Substitutions in a nanobody modelled against a TPP-binding domain protein

The target is a thiamine pyrophosphate enzyme TPP-binding domain-containing protein from the Patescibacteria group.

Target sequence: MTIDNIRSQIAPTWCPGCYDFIMYLGIENALKALDIPKEKVVIVYDIGCIGNMADFFKTYAVHSLHGRSIPTAIGIKLANPELTVIVVGGDGGIYGEGTGHFIAWARSSVDISVFVSNNNLYSLTTGQTSPTTPKGSKTKSTPLGTPNEPIDPVPLAKAVNPEIDAVSVDGHNPIEVIAAFKKAILHPGFSLVDCRQICVTFGKQLDS

Starting nanobody (VHH), numbered sequentially along the chain: EVQLVESGGGLVQAGGSLRLSCVASGIDISDDLLAWYRQPPGNERDWVATIVRGNTFYADSVKGRFTVSRDNAKNTLYLQMNSLEPEDTATYYCWDFEADIWGQGTLVTVSS

Structure prediction before any mutation:
């Protein structure tokens, strides 16, 4: 029987068909498969649509300042190394607002797992250009097209730590997401799972 | 008893079409995250398509040829497979990701 003791009584409030549901269920499935009880889990949430997940799980939760989820998670793990510490954030929070912290701490051996909802947009604030938005894309914040090449977070992470567990996965494939989350949690160091997905509400802007 | 049962598989010539069905019993699947996977002979299961409420997404290898859909009145998930190729030969499985239950699979063989 699937156990729902990690789920809170608050039903997820994401847009209908939002692929953040896969990450939510993926975290639940990964923790269940690894037999990790909710009392040993801390999830640090960055600001963004995915960050609303803080209301949907019964694990210990910290809702950090925008772009500060990684240093918060590092501090928690260093204070109590026996905890499973997960960071959940959007591409805007992790790769934009938190770029410096991401790079600085990706170099480390501190055992946290960073799971990114990467839909190439700041979706919570109505679909502005993010650091991963493809060049030339017309969004609310770049109506003539974004002028910059997007960052590619996995090669960037590997450039600062060649031994890092960093992967981009298709965020629409539940088995791929679950497998990557399990591997990241088991990895004895800093891990990144970049879940590439389409925002069902704002992602059509990227078809320009 | 909760189960998913796939049907509609069989032998088809390359270029042909099949429609697979996945009928749920003992569980209401109308709001669930559902997926189709396939296992080619001697290989691991590959993702085919996901349906999340009203939204669909497809593996690149099937995009434009396959359509996933559901009929909530019949508690059934469908996979319409057009322009079939020999590489589509596999056992096809439906999965209710939220309930973590799989069907038994239905074999599709595409001959050249």
């Amino acid at each position: 029987m699937t156990i729902d003791n990690i789920r809170s009584q608050i039903a997820p409030t994401w847009c209908p068909g939002c692929y953040d549901f896969i990450m939510y269920l993926g975290i639940e499935n990964a923790l269940k498969a690894l037999d990790i009880p909710k009392e040993k889990v801390v999830i640090v949430y960055d600001i963004g649509c995915i960050g609303n997940m803080a209301d949907f799980f019964k694990t210990y939760a910290v809702h950090s300042l925008h772009g500060r989820s990684i240093p918060t998670a590092i501090g928690i793990k260093l204070a109590n190394p026996e905890l499973t510490v997960i960071v959940v954030g959007g591409d805007g929070g992790i790769y934009g607002e938190g770029t410096g912290h991401f790079i600085a701490w990706a170099r480390s051996s501190v055992d946290i797992s960073v799971f990114v909802s990467n839909n190439n947009l700041y979706s919570l604030t109505t679909g502005q250009t993010s650091p991963t938005t493809p060049k030339g894309s017309k969004t609310k914040s770049t109506p003539l097209g974004t002028p910059n090449e997007p960052i590619d977070p996995v090669p960037l992470a590997k450039a600062v730590n060649p031994e890092i567990d960093a992967v981009s996965v298709d965020g629409h494939n539940p088995i791929e997401v679950i497998a990557a989350f399990k591997k990241a949690i088991l990895h004895p160091g800093f891990s990144l799972v970049d879940c590439r997905q389409i925002c069902v509400t704002f992602g059509k802007q990227l078809d320009s | 008893e909760v189960q998913l049962v796939e049907s509609g598989g069989g032998l088809v010539q390359a270029g042909g079409s099949l429609r697979l069905s996945c009928v749920a019993s003992g569980i209401d699947i109308s709001d669930d995250l559902l997926a189709w996977y396939r296992q080619p002979p001697g290989n691991e299961r590959d993702w085919v398509a996901t349906i999340v409420r009203g939204n669909t997404f497809y593996a690149d290898s099937v995009k434009g040829r396959f359509t996933v859909s559901r009929d909530n009145a019949k508690n059934t998930l469908y996979l319409q497979m057009n322009s079939l190729e020999p590489e589509d030969t596999a056992t096809y499985y439906c999965w209710d990701f939220e309930a973590d239950i799989w069907g038994q699979g239905t074999l599709v063989t595409v001959s050249s």

All structures and binding effects are predictions from computer models of the interface, not measurements.

Mutant 1. E98K reverses the charge of the binder's Glu98, a CDR3 residue that rests against the target's Leu25. With E98K, the binder is predicted to bind less avidly. The mutant cannot be placed reliably, so its contacts are unknown. A lysine here may be repelled by the target's nearby Arg7 and Lys32. The starting sequence remains the working design.

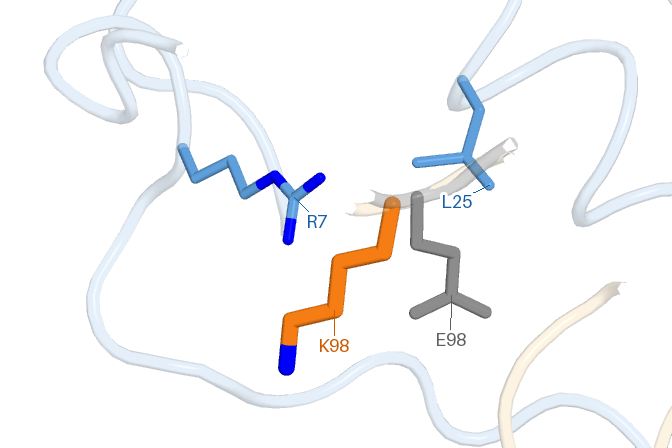
E98K, laid onto the earlier pose, is shown with target Arg7 and Leu25; in all close-ups the old side chain is gray, the new one orange and the target's residues blue. Each close-up shows one of several predicted models, with close polar atoms joined by dashes; some don't hold up in repeat predictions, and the text doesn't count them.

Mutant 2. R53M replaces CDR2 Arg53, which lies against the target's Pro16 and Phe21, and E98I replaces the glutamate beside target Leu25. With both, the modelled hold on the target loosens. No dependable binding geometry emerges. Two charged residues become hydrophobic at once, and their effects cannot be separated. Neither substitution is kept.

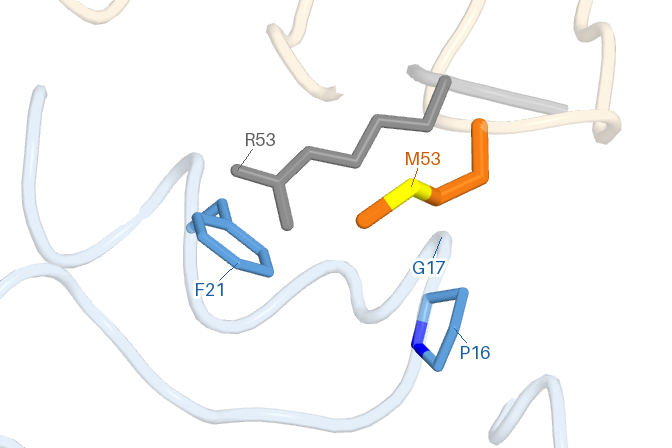
R53M is shown with target Pro16, Gly17 and Phe21.

Mutant 3. R53W exchanges the same arginine, with its contacts to target Pro16 and Phe21, for tryptophan. Predicted affinity goes down. The model settles on no clear arrangement, leaving the cause open, although a rigid indole may fit poorly where a flexible arginine lies in this pose. The working design is unchanged.

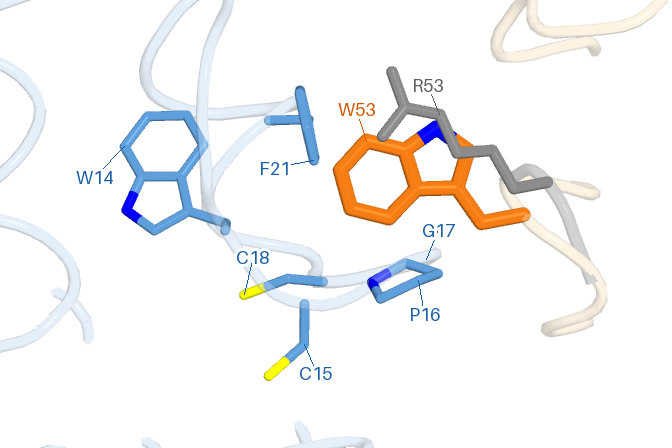
R53W, laid onto the earlier pose, is shown with target Trp14 through Cys18 and Phe21.

Mutant 4. N55D and F57Y both fall in CDR2. Asn55 hydrogen-bonds to the backbone of target Pro16 and touches Gly17 and Val200, while Phe57 lies against target His172 and Ile198. Set against the working design, the mutant is inferior in computed binding. Its position on the target is uncertain. Aspartate gives up the amide's hydrogen-bond donor and tyrosine adds a hydroxyl that needs room, so either could contribute. Both are discarded.

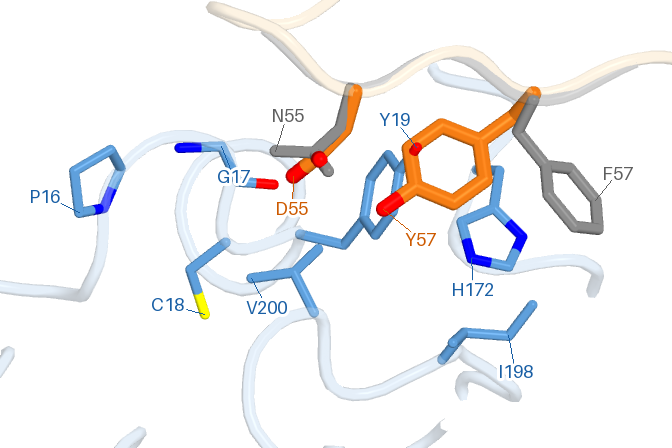
F57Y and N55D, laid onto the earlier pose, are shown with target Pro16 through Tyr19, His172, Ile198 and Val200.

Mutant 5. F57Y, at the contact with target His172 and Ile198, is combined with F97N. The binder's Phe97, in CDR3, sits on a hydrophobic patch formed by the target's Ile22, Leu25, Pro174 and Ile178. The pair is likely a setback for predicted binding. Without a trustworthy model of the complex, the loss cannot be assigned to either position, and the pair is dropped.

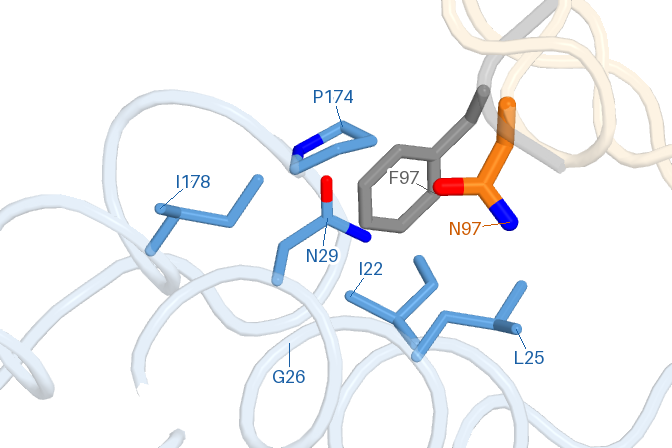
F97N, laid onto the earlier pose, is shown with target Ile22, Leu25, Gly26, Asn29, Pro174 and Ile178.

Mutant 6. D32E lengthens CDR1 Asp32, which has no consistent contact with the target, and F97E replaces the ring on the patch around target Ile22 and Pro174. In the prediction, the binder may well bind less avidly. No well-defined complex is obtained. Burying a carboxylate among nonpolar side chains is a plausible cost, though D32E is not tested separately. Neither is retained.

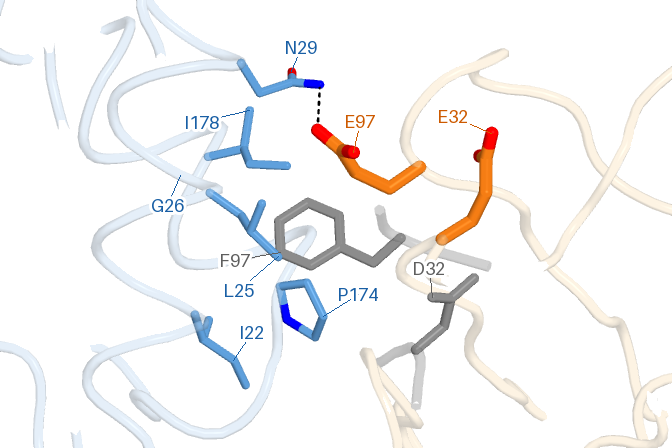
F97E and D32E are shown with target Ile22, Leu25, Gly26, Asn29, Pro174 and Ile178.

Mutant 7. L33I alters CDR1 Leu33, which touches the target's Ile22, and W95V shrinks CDR3 Trp95, which covers target Pro174 and Ile175. The computed hold on the target loosens, and the binder has no convincing placement. Valine probably covers too little of the surface under the indole, and isoleucine's branching may also matter. The working design stands.

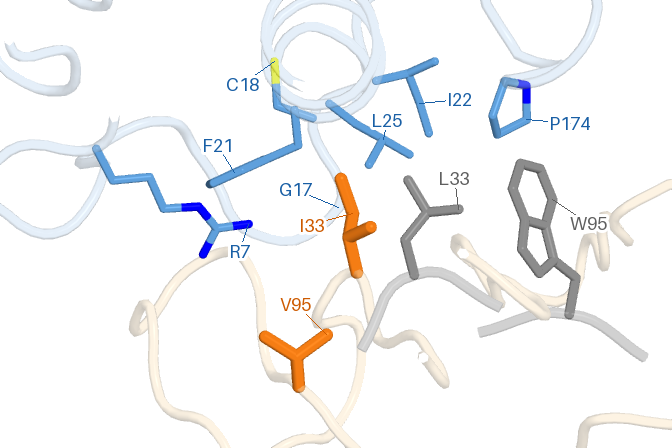
L33I and W95V are shown with target residues including Phe21, Ile22, Leu25 and Pro174.

Mutant 8. W95F puts a smaller ring in place of the tryptophan on target Pro174 and Ile175, and D100Q neutralizes CDR3 Asp100, which forms a salt bridge with target Lys32. Predicted affinity is essentially flat. Phe95 now meets target Leu25, Gln100 lies along target Arg7 and hydrogen-bonds to it, and framework Trp47 reaches target Pro174. However, framework Tyr37 loses its hydrogen bonds to target Asn173 and the Ile175 backbone, and Arg53 leaves target Phe21. Gains and losses appear to cancel, and the pair is not adopted.

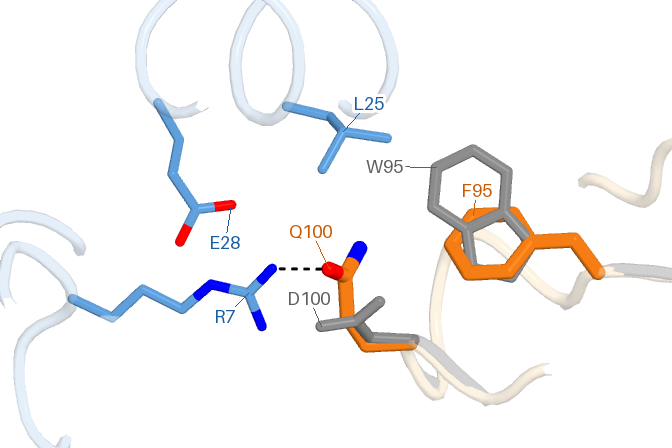
D100Q and W95F are shown with target Arg7, Leu25 and Glu28, with the old binder laid onto the new pose.

Mutant 9. N55D alone changes the asparagine that bonds to the target's Pro16 backbone and touches Gly17 and Val200. Compared with the working design, its predicted binding is inferior. The complex is poorly defined, but the chemistry suggests a reason: an amide can donate a hydrogen bond to a backbone carbonyl, whereas a carboxylate cannot. This substitution could by itself account for the result of mutant 4. Asn55 stays.

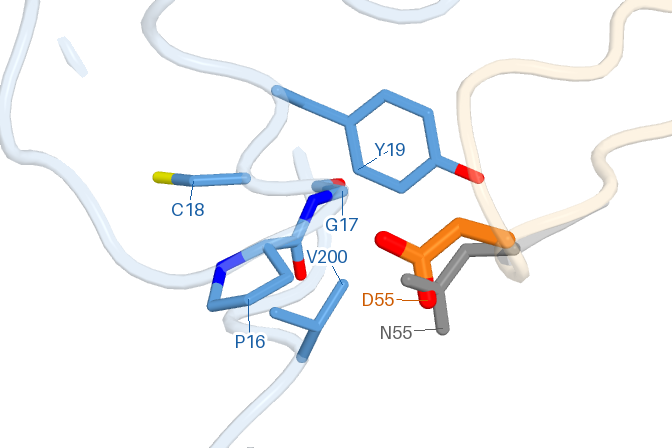
N55D, laid onto the earlier pose, is shown with target Pro16 through Tyr19 and Val200.

Mutant 10. L33F enlarges the leucine next to target Ile22, and W95L reduces the tryptophan over target Pro174 and Ile175. The combination is expected to be a setback for binding, and it yields no credible pose. As in mutant 7, position 95 loses its aromatic ring, which may be the shared cause, although crowding by Phe33 cannot be excluded. Both are set aside.

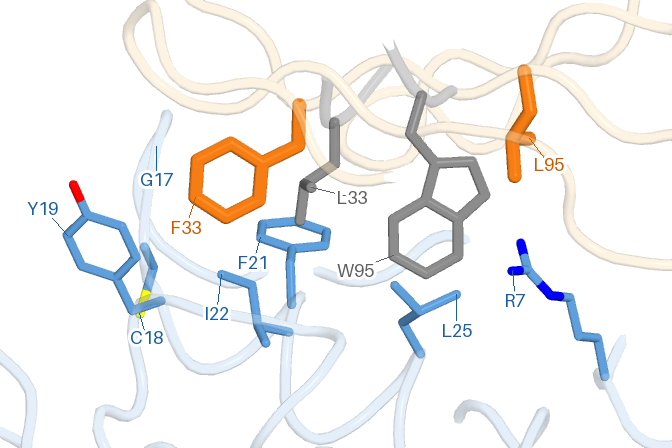
L33F and W95L are shown with target residues including Phe21, Ile22 and Leu25.

Mutant 11. N55Y places a phenol ring where Asn55 meets the target loop at Pro16 and Gly17. With N55Y, the modelled binder may well bind less avidly. Its orientation is unresolved. Since aspartate is also unfavorable, this site seems to call for a small, neutral hydrogen-bond donor. The starting sequence is still the working design.

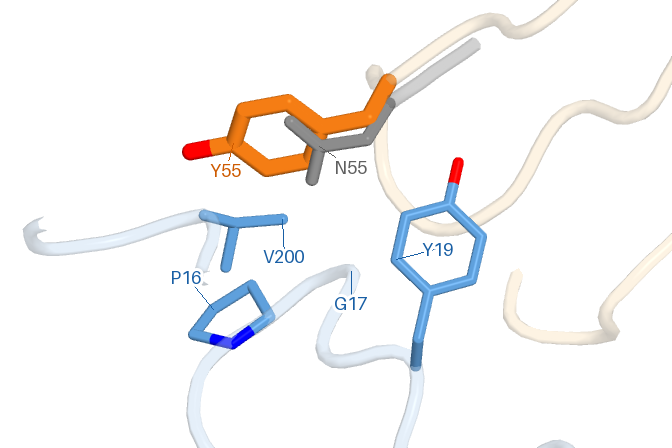
N55Y is shown with target Pro16, Gly17, Tyr19 and Val200.

Mutant 12. F97S removes the ring that contacts the target's Ile22, Leu25, Pro174 and Ile178. The predicted hold on the target tightens. Ser97 hydrogen-bonds to target Asn29, and the binder shifts so that Leu33, Trp47 and Thr50 all reach target Pro174. In exchange, Leu33 leaves target Ile22, Val52 leaves Gly17, and Thr50 loses its bond to the His172 backbone. A very small polar residue apparently lets the binder reseat while its neighbors take over part of the hydrophobic patch, which the larger asparagine and glutamate may not allow. F97S enters the working design.

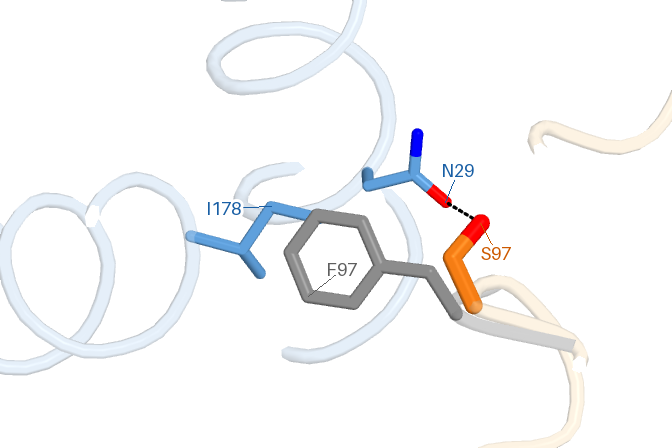
F97S is shown with target Asn29 and Ile178, with the old binder laid onto the new pose.

Mutant 13. D31N and L33M both lie in CDR1. In the working design, the backbone of Asp31 hydrogen-bonds to target Arg7, and Leu33 touches target Leu25 and Pro174. Predicted affinity rises sharply. Asn31 has no persistent contact, while Met33 spans target Ile22, Leu25 and Pro174. Thr50 recovers its bond to the target's His172 backbone, Arg53 meets target Phe21 and Phe57 meets His172, although Trp47, Val52 and Asn55 each give up some packing. The long, flexible methionine plausibly fills space vacated by Phe97, but its share of the gain is not isolated. Both substitutions are carried forward.

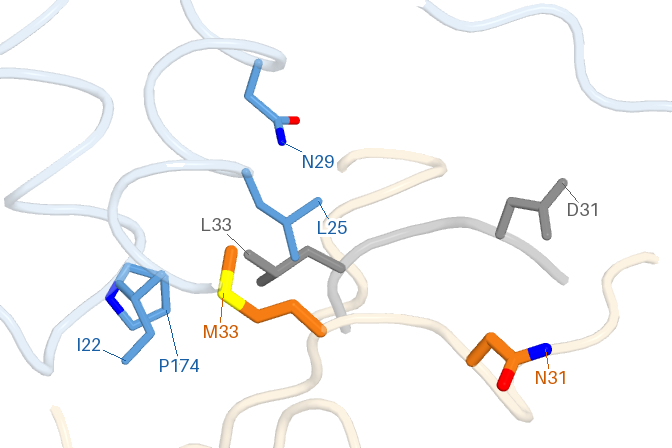
L33M and D31N are shown with target Ile22, Leu25, Asn29 and Pro174.

Mutant 14. R53W replaces an arginine that now touches only target Phe21, and F57H replaces the phenylalanine against target Cys18, Ile22 and His172. Set against the working design, the mutant is superior in computed binding. Trp53 lies across the target's Pro12, Phe21, Tyr24 and Leu25, and His57 contacts Tyr19, Ile22 and His172. Thr50 gains target Ile22, Val52 gains Leu25, and the Asn31 backbone bonds to Arg7. R53W alone was unfavorable in mutant 3, so the shifted pose may now offer the indole a broad nonpolar surface, or His57 may supply the benefit. Both join the working design.

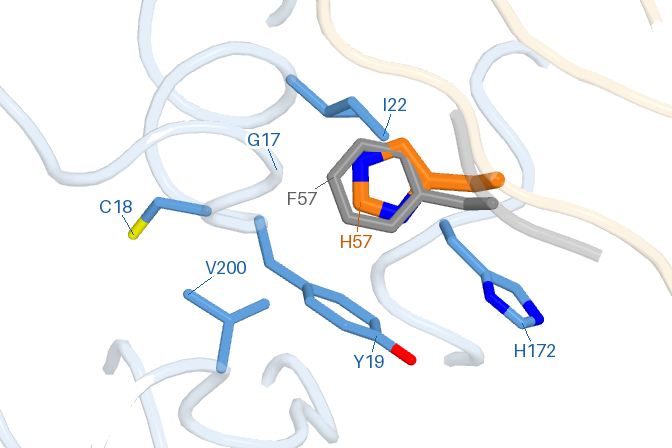
F57H is shown with target Gly17 through Tyr19, Ile22, His172 and Val200.

Mutant 15. N55F replaces Asn55, now bonded to the target's Gly17 backbone and touching Gly17 and Phe21. H57Y enlarges the histidine among target Tyr19, Ile22 and His172. The pair is predicted to be a major setback for binding. Phe55 contacts target Pro16, Gly17 and Phe21 but cannot form the hydrogen bond. Tyr57 bonds to the target's Cys18 backbone and trades His172 for Gly17. Thr50 loses its links to target Ile22 and His172, and Asn31 its bond to Arg7. The larger rings may displace CDR2, and neither is kept.

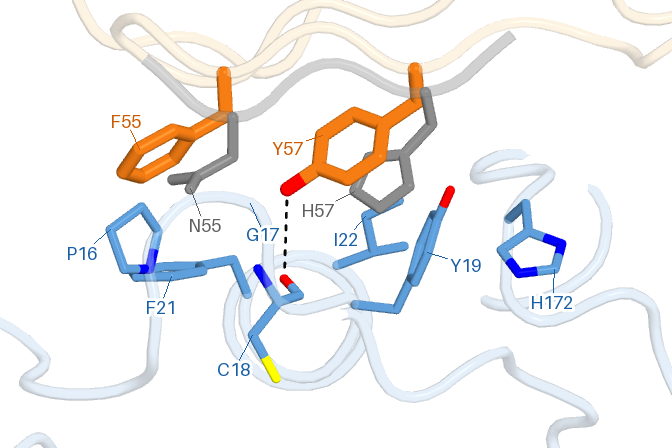
H57Y and N55F are shown with target Pro16 through Tyr19, Phe21, Ile22 and His172.

Mutant 16. T50N changes CDR2 Thr50, which touches the target's Ile22 and Pro174 and hydrogen-bonds to the His172 backbone. With T50N, the binder is expected to bind far less avidly. Asn50 retains only the Pro174 contact. His57 leaves target His172 and bonds to the Gly17 and Cys18 backbone, while Ser97 loses its bond to target Asn29. Threonine probably suits this site because it offers a methyl for packing and a hydroxyl for bonding within a short reach. Thr50 is retained.

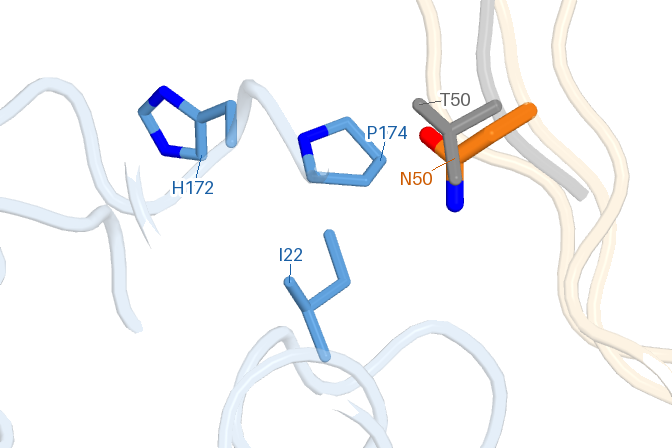
T50N is shown with target Ile22, His172 and Pro174.

Mutant 17. H57S removes the imidazole lying against target Tyr19, Ile22 and His172. The modelled hold loosens greatly. Ser57 reaches only His172. Val52 moves from target Leu25 toward Gly17, Tyr19 and Ile22, while Thr50 loses target Ile22 and Asn31 loses Arg7. Serine seems too small to fill the site, and the rearrangement does not appear to compensate. His57 remains.

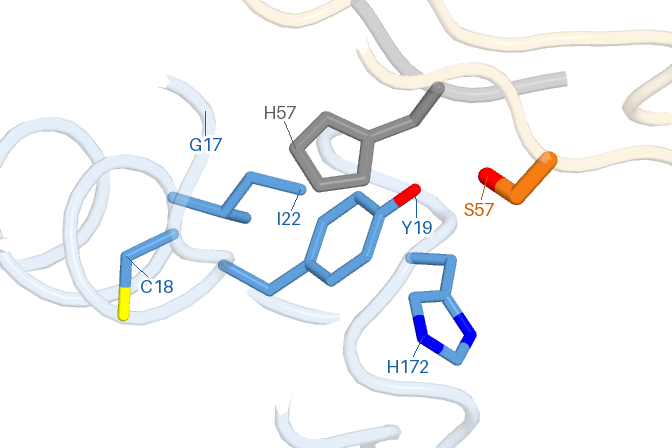
H57S is shown with target Gly17 through Tyr19, Ile22 and His172.

Mutant 18. M33L restores leucine where Met33 spans target Ile22, Leu25 and Pro174, and S97N enlarges the serine bonded to target Asn29. Predicted affinity falls steeply. Asn97 keeps that bond and touches target Leu25, which Leu33 does not reach. The binder shifts, with Val52 and Asn55 gaining contacts in the target's Pro16 to Tyr19 segment, but Thr50 loses its packing on target Ile22 and Pro174 and Asn31 its bond to Arg7. The pair may undo the fit achieved by a long residue at 33 and a small one at 97. It is not adopted.

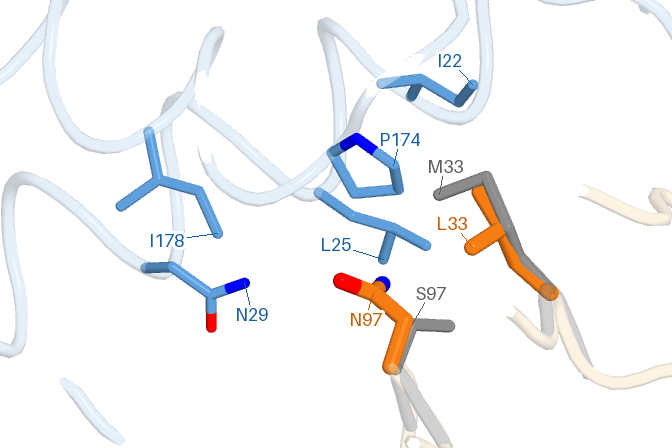
M33L and S97N are shown with target Ile22, Leu25, Asn29, Pro174 and Ile178, with the old binder laid onto the new pose.

The best design overall is mutant 14, which carries D31N, L33M, R53W, F57H and F97S. Its interface is modelled with confidence, and its predicted binding is far better than that of the starting nanobody.

Final sequence: EVQLVESGGGLVQAGGSLRLSCVASGIDISNDMLAWYRQPPGNERDWVATIVWGNTHYADSVKGRFTVSRDNAKNTLYLQMNSLEPEDTATYYCWDSEADIWGQGTLVTVSS

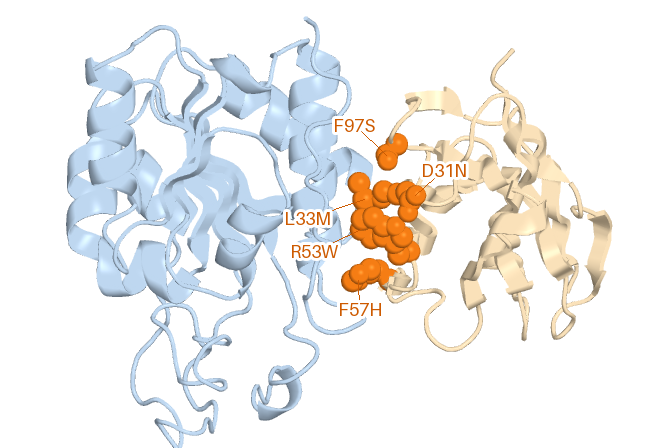
The whole final complex is shown with the target in pale blue, the binder in pale orange and the side chains that differ from the start as orange spheres.

The predictions favor a binder that covers the target's hydrophobic helical surface at Phe21, Ile22, Leu25, Pro174 and Ile175 and anchors itself with neutral hydrogen bonds around it. On the binder, this means a flexible nonpolar Met33 paired with a small Ser97 that bonds to target Asn29, and an aromatic residue at 95 beside them. In that arrangement, Trp53 can spread over target Phe21, Tyr24 and Leu25. The rest of CDR2 favors compact side chains: Thr50 for both packing and a backbone bond, Asn55 as a donor to the target loop, and a modest ring such as His57. Framework Tyr37, Trp47 and Trp102, none of them varied, cover the target's His172 to Ile175 segment. Glu98 forms salt bridges with target Arg7 and Lys32, despite lying near Glu28.

The predictions disfavor lysine at 98, aspartate or a bulky ring at 55, asparagine at 50 and serine at 57. Tyrosine at 57, aliphatic residues at 95, and asparagine or glutamate at 97 are also suspect, though each appears only alongside another substitution. Side chains are best judged in the current pose, since added contacts need not improve predicted binding and a substitution that is unfavorable in one background can be part of a gain in another.